Editing an antibody Fv against profilin

The target is profilin, whose residues carry no prefix: MSHLQNLLLDALLGTKHVDSAALINIQEQTVCVASPGFNIMPTDVRTLVNGYAKNPLQARREGLYFKEKDYRCVRADESSLYAKNENGGVIIVKTHLYLIVATYNESMFPSVCVEATEKLGEYLRKKGN

The starting Fv has heavy (H:) and light (L:) chains, each numbered sequentially: VH: QVQLVQSGAEVKKPGSSVKVSCKASGGSILFKPIHWVRQAPGQGLEYLGYIHPFIDYTNYNEKFKGRVTITADKSTSTAYMELSSLRSEDTAVYYCARTGPSYSDYSIYYWGQGTMVTVSS VL: DVVMTQSPLSLPVTLGQPASISCRSSQSLVQSNGSIALYWFQQRPGQSPRRLIYKNSNRDSGVPDRFSGSGSGTDFTLKISRVEAEDVGVYYCMQDLGEHITFGQGTKLEIK

Co-folded model of the target and the binder:
Amino acid sequence: MSHLQNLLLDALLGTKHVDSAALINIQEQTVCVASPGFNIMPTDVRTLVNGYAKNPLQARREGLYFKEKDYRCVRADESSLYAKNENGGVIIVKTHLYLIVATYNESMFPSVCVEATEKLGEYLRKKGN
Amino acid sequence: QVQLVQSGAEVKKPGSSVKVSCKASGGSILFKPIHWVRQAPGQGLEYLGYIHPFIDYTNYNEKFKGRVTITADKSTSTAYMELSSLRSEDTAVYYCARTGPSYSDYSIYYWGQGTMVTVSS
Amino acid sequence: DVVMTQSPLSLPVTLGQPASISCRSSQSLVQSNGSIALYWFQQRPGQSPRRLIYKNSNRDSGVPDRFSGSGSGTDFTLKISRVEAEDVGVYYCMQDLGEHITFGQGTKLEIK
Repeated sequence: MSHLQNLLLDALLGTKHVDSAALINIQEQTVCVASPGFNIMPTDVRTLVNGYAKNPLQARREGLYFKEKDYRCVRADESSLYAKNENGGVIIVKTHLYLIVATYNESMFPSVCVEATEKLGEYLRKKGN
Repeated sequence: QVQLVQSGAEVKKPGSSVKVSCKASGGSILFKPIHWVRQAPGQGLEYLGYIHPFIDYTNYNEKFKGRVTITADKSTSTAYMELSSLRSEDTAVYYCARTGPSYSDYSIYYWGQGTMVTVSS
Repeated sequence: DVVMTQSPLSLPVTLGQPASISCRSSQSLVQSNGSIALYWFQQRPGQSPRRLIYKNSNRDSGVPDRFSGSGSGTDFTLKISRVEAEDVGVYYCMQDLGEHITFGQGTKLEIK
């Protein structure tokens, strides 16, 4: 747990282009680790796990409602969802065990946030996570 | 117990380049940003930039843009800083620095021993 | 760029007396998550810098509790409650808001 939290913070927030990040256990539907101040509610967890993880086409059609904000889908497939609005964006990457959730704000480069999150997903999948 | 060990002192002529190495022992740099800071004799600390090795992302202080290149070799846990078109005012001790071991240490914590670079004709 | 301004630049202090170092930033150091991106470093003669305080008020492990950091927004203070001989050196504040870290000019603490 502490290794996983340090990995999340180092790989994502350490880029300076990720505002908040978390790991959600898909099977348990719980937040395993999160960056300080990133409060993901049970309703948000259900939206991500039961919505996106099971039906990515829904996000393309309807966008994403997350932490009381609407996001328009930029892209979605079985492994990742990227959505944004005028204030920032959300990238969600699926591994075997987890959803990696990362956000950026208007002072950050979305491409760096998205790339780091996708690389972390690939890294975890290679480790069997 | 992480140690950052830098390459030895160098004497360079104006117009040449220098490449300083920074090897981490007691830990990998794969997920740890490596920062570079210099200090001219009798002067304060001046930031050069950083690299995030996981994604090879770099950002440089605008003052040094075009002259500084920061790289990392993840397999050897070694970061490098190269400064080109050297001038006498680039004479300084060059430090590498890394973030701490826990998520509560998001910024510079560990420092290398410093590498003196002297630029003289 | 965020300009960091320290005062005083030279600080002679009598052993056992308190010392106070001011640091002012040209813009707020409060991050989106509410934390403060302000750090204090000590550089003893002939040594690399050593971090004392992270995120404005948190002492690093092994830093004596006579050191404390405080402040808000743009105005920050490092205090030493009772100066000891080993406290001689130059103290730097540092901001780490975004892509560019900047340092204050340094405050040289000396025993008079």

Every structure and every gain, loss or lack of change here is computed, not measured.

What happens with asparagine in place of H:Phe31, tryptophan in place of H:Ile55 and tyrosine in place of L:Glu99?

Prediction: Computed affinity is about unchanged, so the starting Fv remains the working design, the basis for each variant until one improves on it. H:Asn31 trades Leu7, Ala11 and Tyr123 for Asp10, while H:Trp55 gains Ala11 and Leu120. L:Tyr99 loses a hydrogen bond to His17 but reaches Phe109. Gains and losses may cancel.

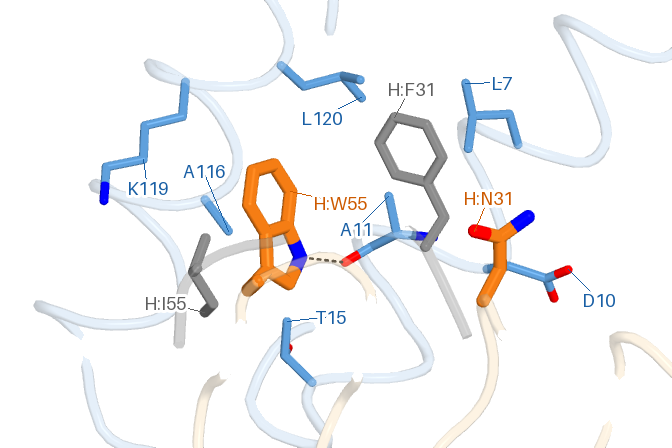
Positions H:31 and H:55 change from gray to orange beside target residues in blue, including Leu7, Ala11 and Lys119. Dashes in these pictures mark polar contacts in a single prediction; the discussion ignores those that don't recur across predictions.

How does tyrosine in place of H:Phe54 fare?

Prediction: The calculation disfavors it. This CDR-H2 ring gains a hydrogen bond to the Lys119 backbone but loses Ala11 and Leu120, suggesting that a hydroxyl suits this nonpolar patch poorly.

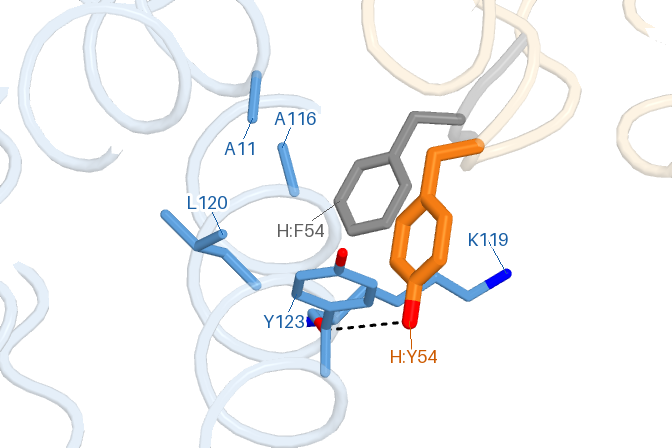
Tyrosine replaces H:Phe54 near Ala11, Lys119 and Leu120.

What about tyrosine in place of H:Ser102 and aspartate in place of L:Glu99?

Prediction: Predicted affinity increases, and both edits join the working design. Position H:102 has no steady target contact before or after, and the shorter acid keeps the hydrogen bond to His17, so contacts leave the gain unexplained.

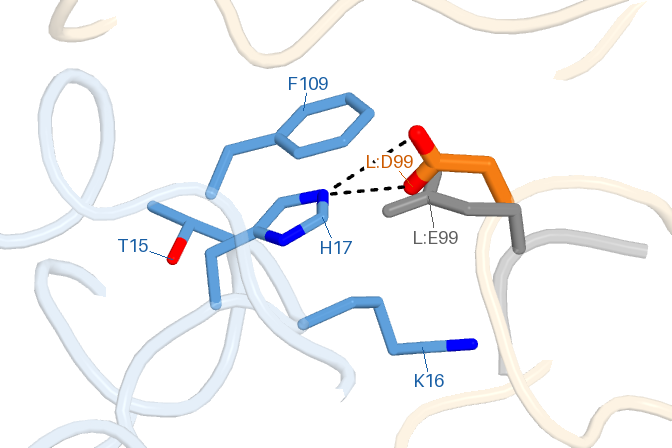
Aspartate replaces L:Glu99 near His17 and Phe109.

What follows from tryptophan in place of both H:Phe31 and H:Phe54?

Prediction: The predicted effect is negative. H:Trp31 exchanges Ala11 for Asp10, H:Trp54 adds hydrogen bonds to Ala116 and Lys119, and H:Tyr106 loses Leu9. The larger rings may fit these helices less comfortably despite the added bonds.

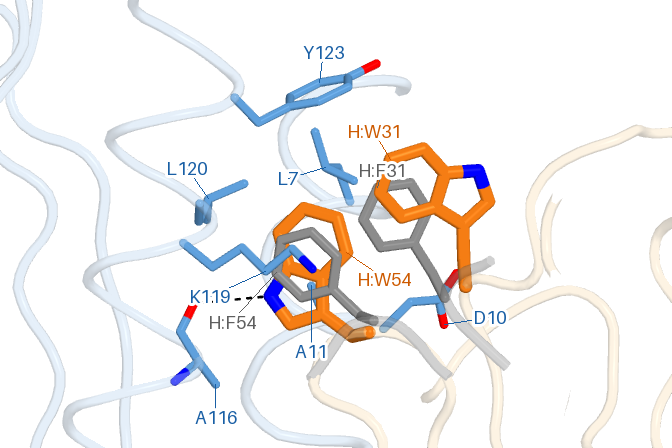
Tryptophans replace H:Phe31 and H:Phe54 near Leu7, Ala11 and Tyr123.

How do isoleucine in place of H:Phe31, glutamine in place of H:Lys32 and glutamate in place of H:Tyr106 fare?

Prediction: Predicted affinity is much lower. H:Ile31 loses Leu7 and Tyr123, and H:Gln32 offers Asp10 a hydrogen bond instead of a salt bridge. H:Glu106 gives up the ring's packing against Leu9, Asp10 and Leu13. Any of these losses could contribute.

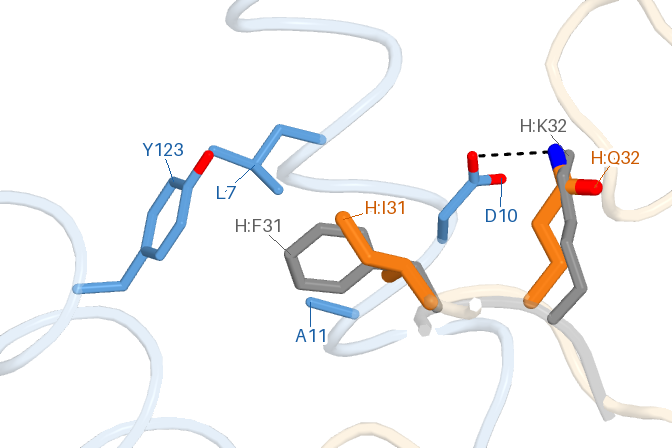
Isoleucine and glutamine replace H:Phe31 and H:Lys32 near Leu7 and Asp10.

What comes of phenylalanine in place of H:Lys32, arginine in place of H:Tyr50 and glutamine in place of L:Ser32?

Prediction: The calculation strongly disfavors this variant. H:Phe32 lies against Leu7, abandoning the Asp10 salt bridge, and H:Arg50 loses the hydrogen bond to the Thr15 backbone. L:Gln32 bonds to Asn105 instead of Asp19. The lost polar pairings probably outweigh the new contacts.

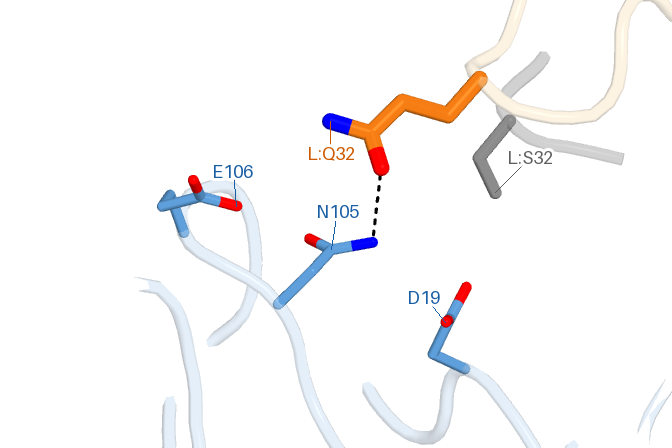
Glutamine replaces L:Ser32 near Asp19 and Asn105.

What about histidine in place of H:Tyr57, with glycine in place of both H:Asp105 and L:Asn56?

Prediction: Predicted affinity is higher, and all three edits are kept. H:His57 retains Val112 but loses His17, H:Gly105 grazes Lys16, and L:56 still has no steady partner. Meanwhile H:Tyr102 reaches Pro36. Glycine may let CDR-H3 settle differently, though no edit can be credited alone.

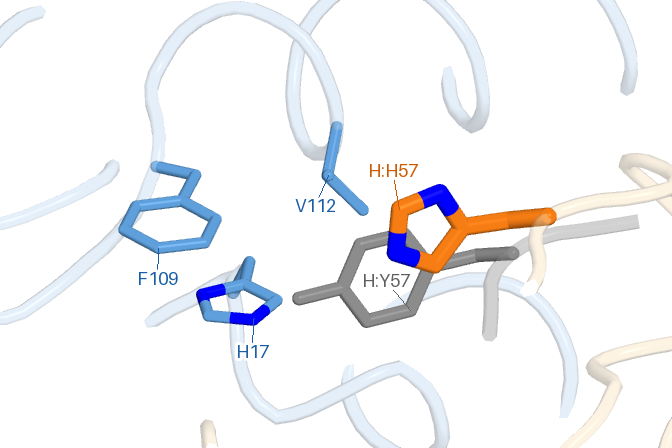
Histidine replaces H:Tyr57 near His17 and Val112.

What does tyrosine in place of H:Lys32 do?

Prediction: Predicted affinity decreases sharply. Tyrosine touches Asp10 and hydrogen-bonds to it, but the salt bridge disappears, as does a bond from H:Tyr106 to Asp10. A neutral donor seems a poor substitute for the positive charge.

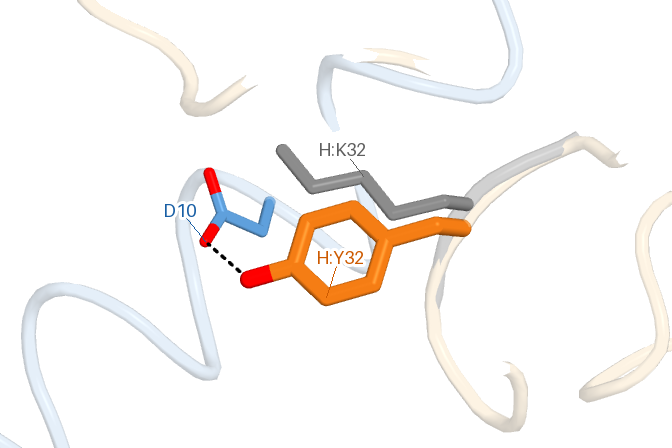
Tyrosine replaces H:Lys32 beside Asp10.

What happens with tyrosine in place of both H:Phe31 and H:Gly105, plus tryptophan in place of H:His57?

Prediction: The predicted effect is strongly negative. H:Trp57 adds His17 and Phe109, but H:Tyr31 loses Tyr123. H:Tyr105 takes over Leu9 and Pro36 from H:Tyr102, so the added bulk may partly displace existing packing.

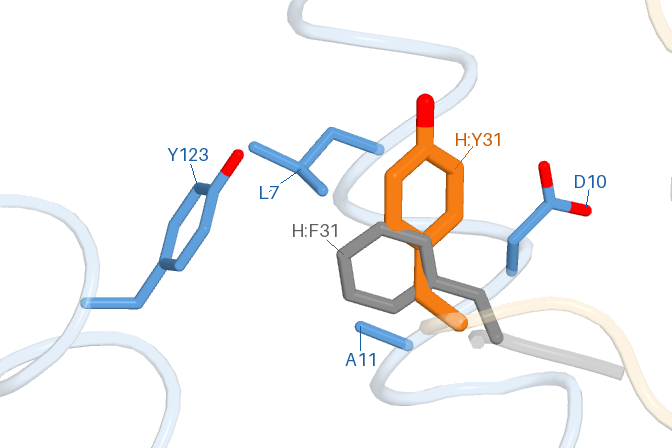
Tyrosine replaces H:Phe31 near Leu7 and Tyr123.

How about glutamate in place of H:Gly105, glutamine in place of H:Tyr106 and valine in place of L:Asp99?

Prediction: Predicted affinity is lower. None of the new residues holds a steady target contact, and the Fv shifts on profilin. Losing the tyrosine's packing and hydrogen bonds between Leu9 and Lys16 is a plausible cause.

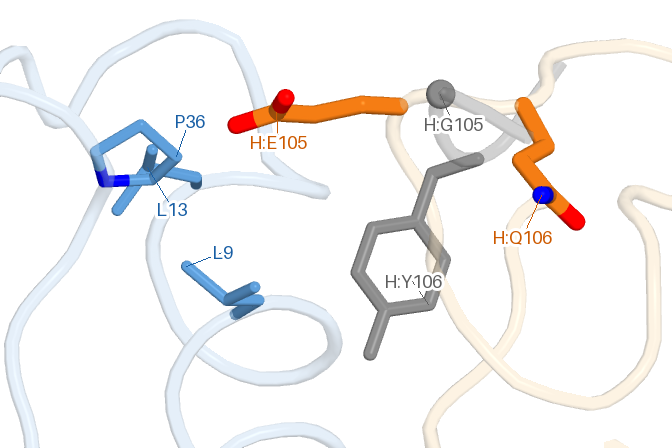
Glutamate and glutamine replace H:Gly105 and H:Tyr106, with Leu9, Leu13 and Pro36 drawn and the old binder overlaid on the new pose.

What is the effect of leucine in place of H:His52?

Prediction: The calculation favors it, and it enters the working design. Both side chains rest against Thr15, while nearby H:Ile55 gains Glu115 and H:Tyr106 loses its bond to Lys16. A nonpolar side chain may better suit the threonine's methyl group.

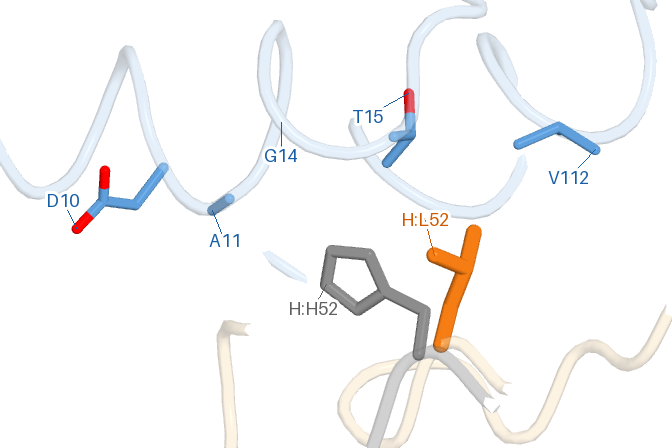
Leucine replaces H:His52 near Gly14 and Thr15.

How does arginine in place of H:Lys32 compare?

Prediction: Predicted affinity decreases. The Asp10 salt bridge survives, so contacts do not explain the drop. Arginine's longer, broader shape may fit less well.

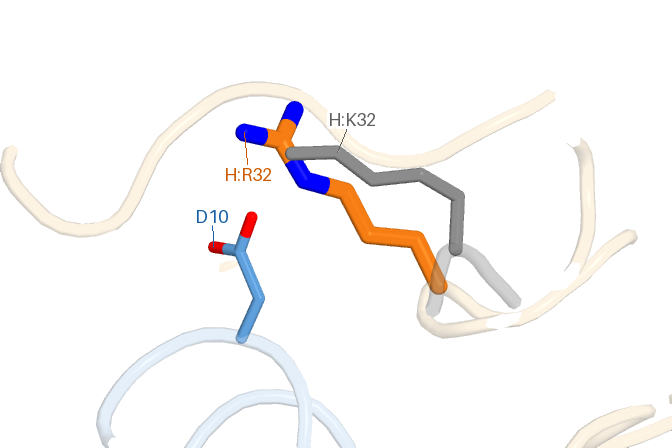
Arginine replaces H:Lys32 beside Asp10.

What does aspartate in place of L:Ile101 do?

Prediction: The predicted effect is roughly neutral, and the edit is set aside. Neither side chain steadily engages profilin from this CDR-L3 position, though L:Ser32 loses a hydrogen bond to Asn105.

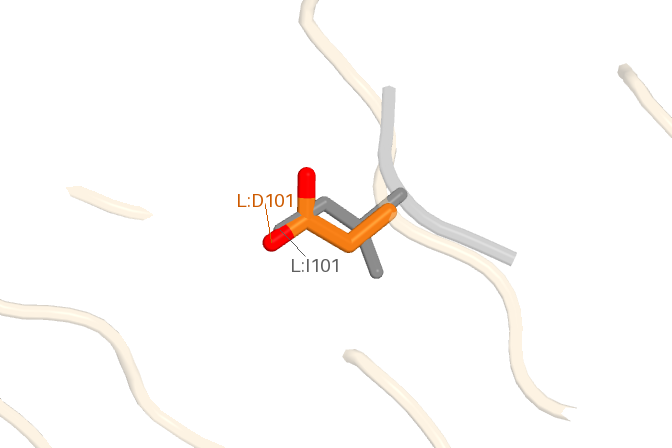
Aspartate replaces L:Ile101, with no target residue close enough to draw.

What follows from tyrosine in place of H:Lys32 and glutamate in place of H:Tyr103?

Prediction: The pair is heavily disfavored by the calculation. The Asp10 salt bridge again becomes a hydrogen bond, and H:Glu103 only brushes Asn6. The earlier result for H:Tyr32 alone suggests that it drives the loss.

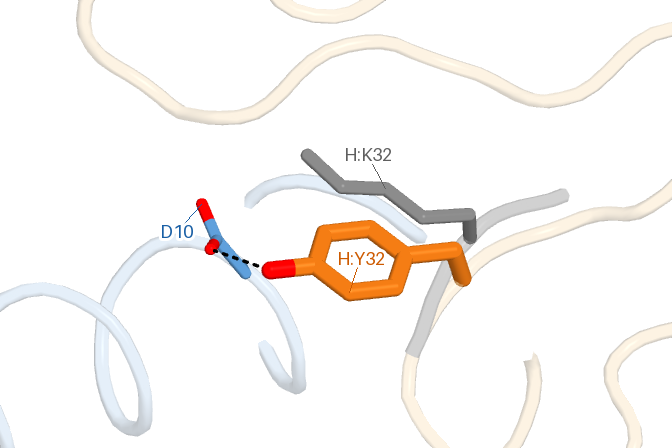
Tyrosine stands in place of H:Lys32 near Asp10.

What about isoleucine in place of H:Phe31, glutamate in place of H:Leu52 and proline in place of H:Tyr106?

Prediction: Predicted affinity is far lower. H:Ile31 again loses Leu7 and Tyr123, and H:Glu52 sets a charge against Thr15. H:Pro106 meets only Lys16, giving up Leu9, Asp10, Leu13 and Gly14. Removing both rings from this helix is probably costly.

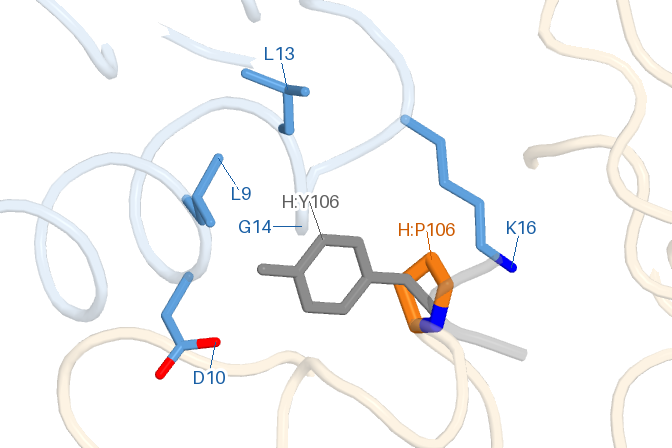
Proline replaces H:Tyr106 near Leu9, Asp10 and Lys16.

What comes of glutamine in place of L:Gly98, leucine in place of L:His100 and aspartate in place of L:Ile101?

Prediction: The predicted effect is positive, and all three edits are carried forward. None steadily contacts profilin, but hydrogen bonds return between L:Asp99 and His17 and between H:Tyr106 and Lys16, suggesting an indirect effect on loop shape. Since L:Asp101 alone is neutral, the gain probably needs at least one of the other edits.

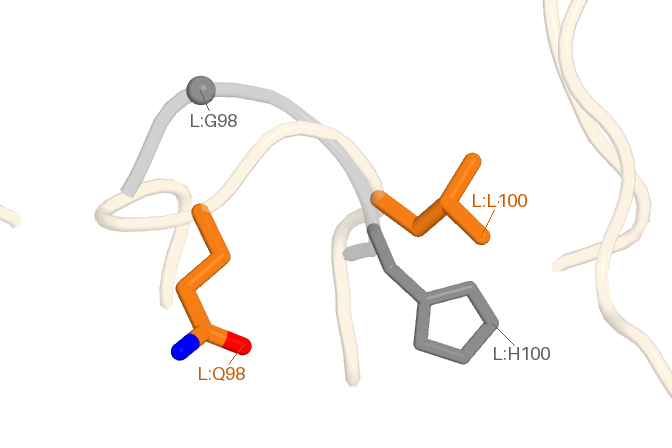
Glutamine and leucine replace L:Gly98 and L:His100, with the old binder overlaid on the new pose and no target residue in range.

How do arginines in place of H:Phe54 and H:Asn59 fare?

Prediction: The calculation disfavors them. H:Arg59 settles against Phe109, but H:Arg54 keeps only Tyr123, losing Ala11, Lys119 and Leu120, and the H:Lys32 salt bridge breaks. A positive charge probably suits the nonpolar patch beside Lys119 poorly.

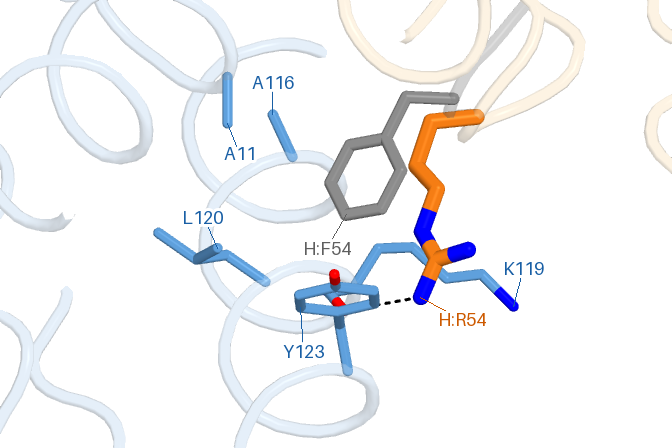
Arginine replaces H:Phe54 near Lys119, Leu120 and Tyr123.

The best design overall has much higher predicted affinity than the start. It carries H:Leu52, H:His57, H:Tyr102, H:Gly105, L:Gly56, L:Gln98, L:Asp99, L:Leu100 and L:Asp101: VH: QVQLVQSGAEVKKPGSSVKVSCKASGGSILFKPIHWVRQAPGQGLEYLGYILPFIDHTNYNEKFKGRVTITADKSTSTAYMELSSLRSEDTAVYYCARTGPYYSGYSIYYWGQGTMVTVSS VL: DVVMTQSPLSLPVTLGQPASISCRSSQSLVQSNGSIALYWFQQRPGQSPRRLIYKGSNRDSGVPDRFSGSGSGTDFTLKISRVEAEDVGVYYCMQDLQDLDTFGQGTKLEIK

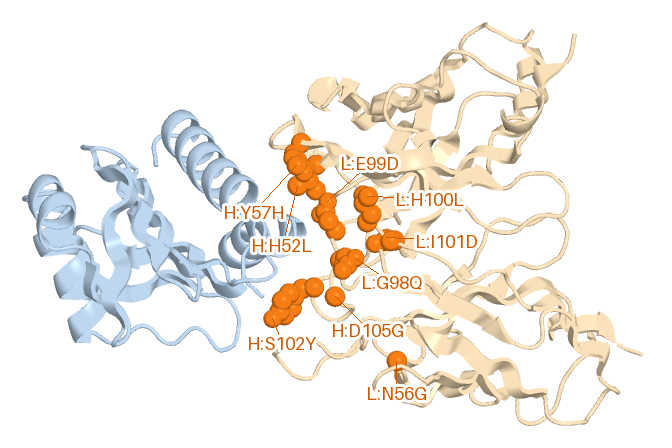
The final complex shows profilin in pale blue and the Fv in pale orange, with changed side chains as orange spheres.

The predictions favor a binder that covers profilin's helices with aromatic and nonpolar side chains: H:Phe31 at Leu7, Ala11 and Tyr123, H:Phe54 at Ala11 and Leu120, H:Leu52 at Thr15, and H:Ile55 at Val112 and Ala116. In CDR-H3, H:Tyr102 and H:Tyr106 cover Leu9 and Leu13, although their worth is inferred only from combined edits. Polar pairs complete the modelled interface, with H:Lys32 at Asp10, L:Asp96 at Lys16 and L:Asp99 at His17.

The calculations prefer lysine at H:32 even to arginine. They argue against a hydroxyl at H:54 and, less directly, against extra bulk or charge there and against removing the ring at H:106. Added contacts alone do not ensure higher predicted affinity.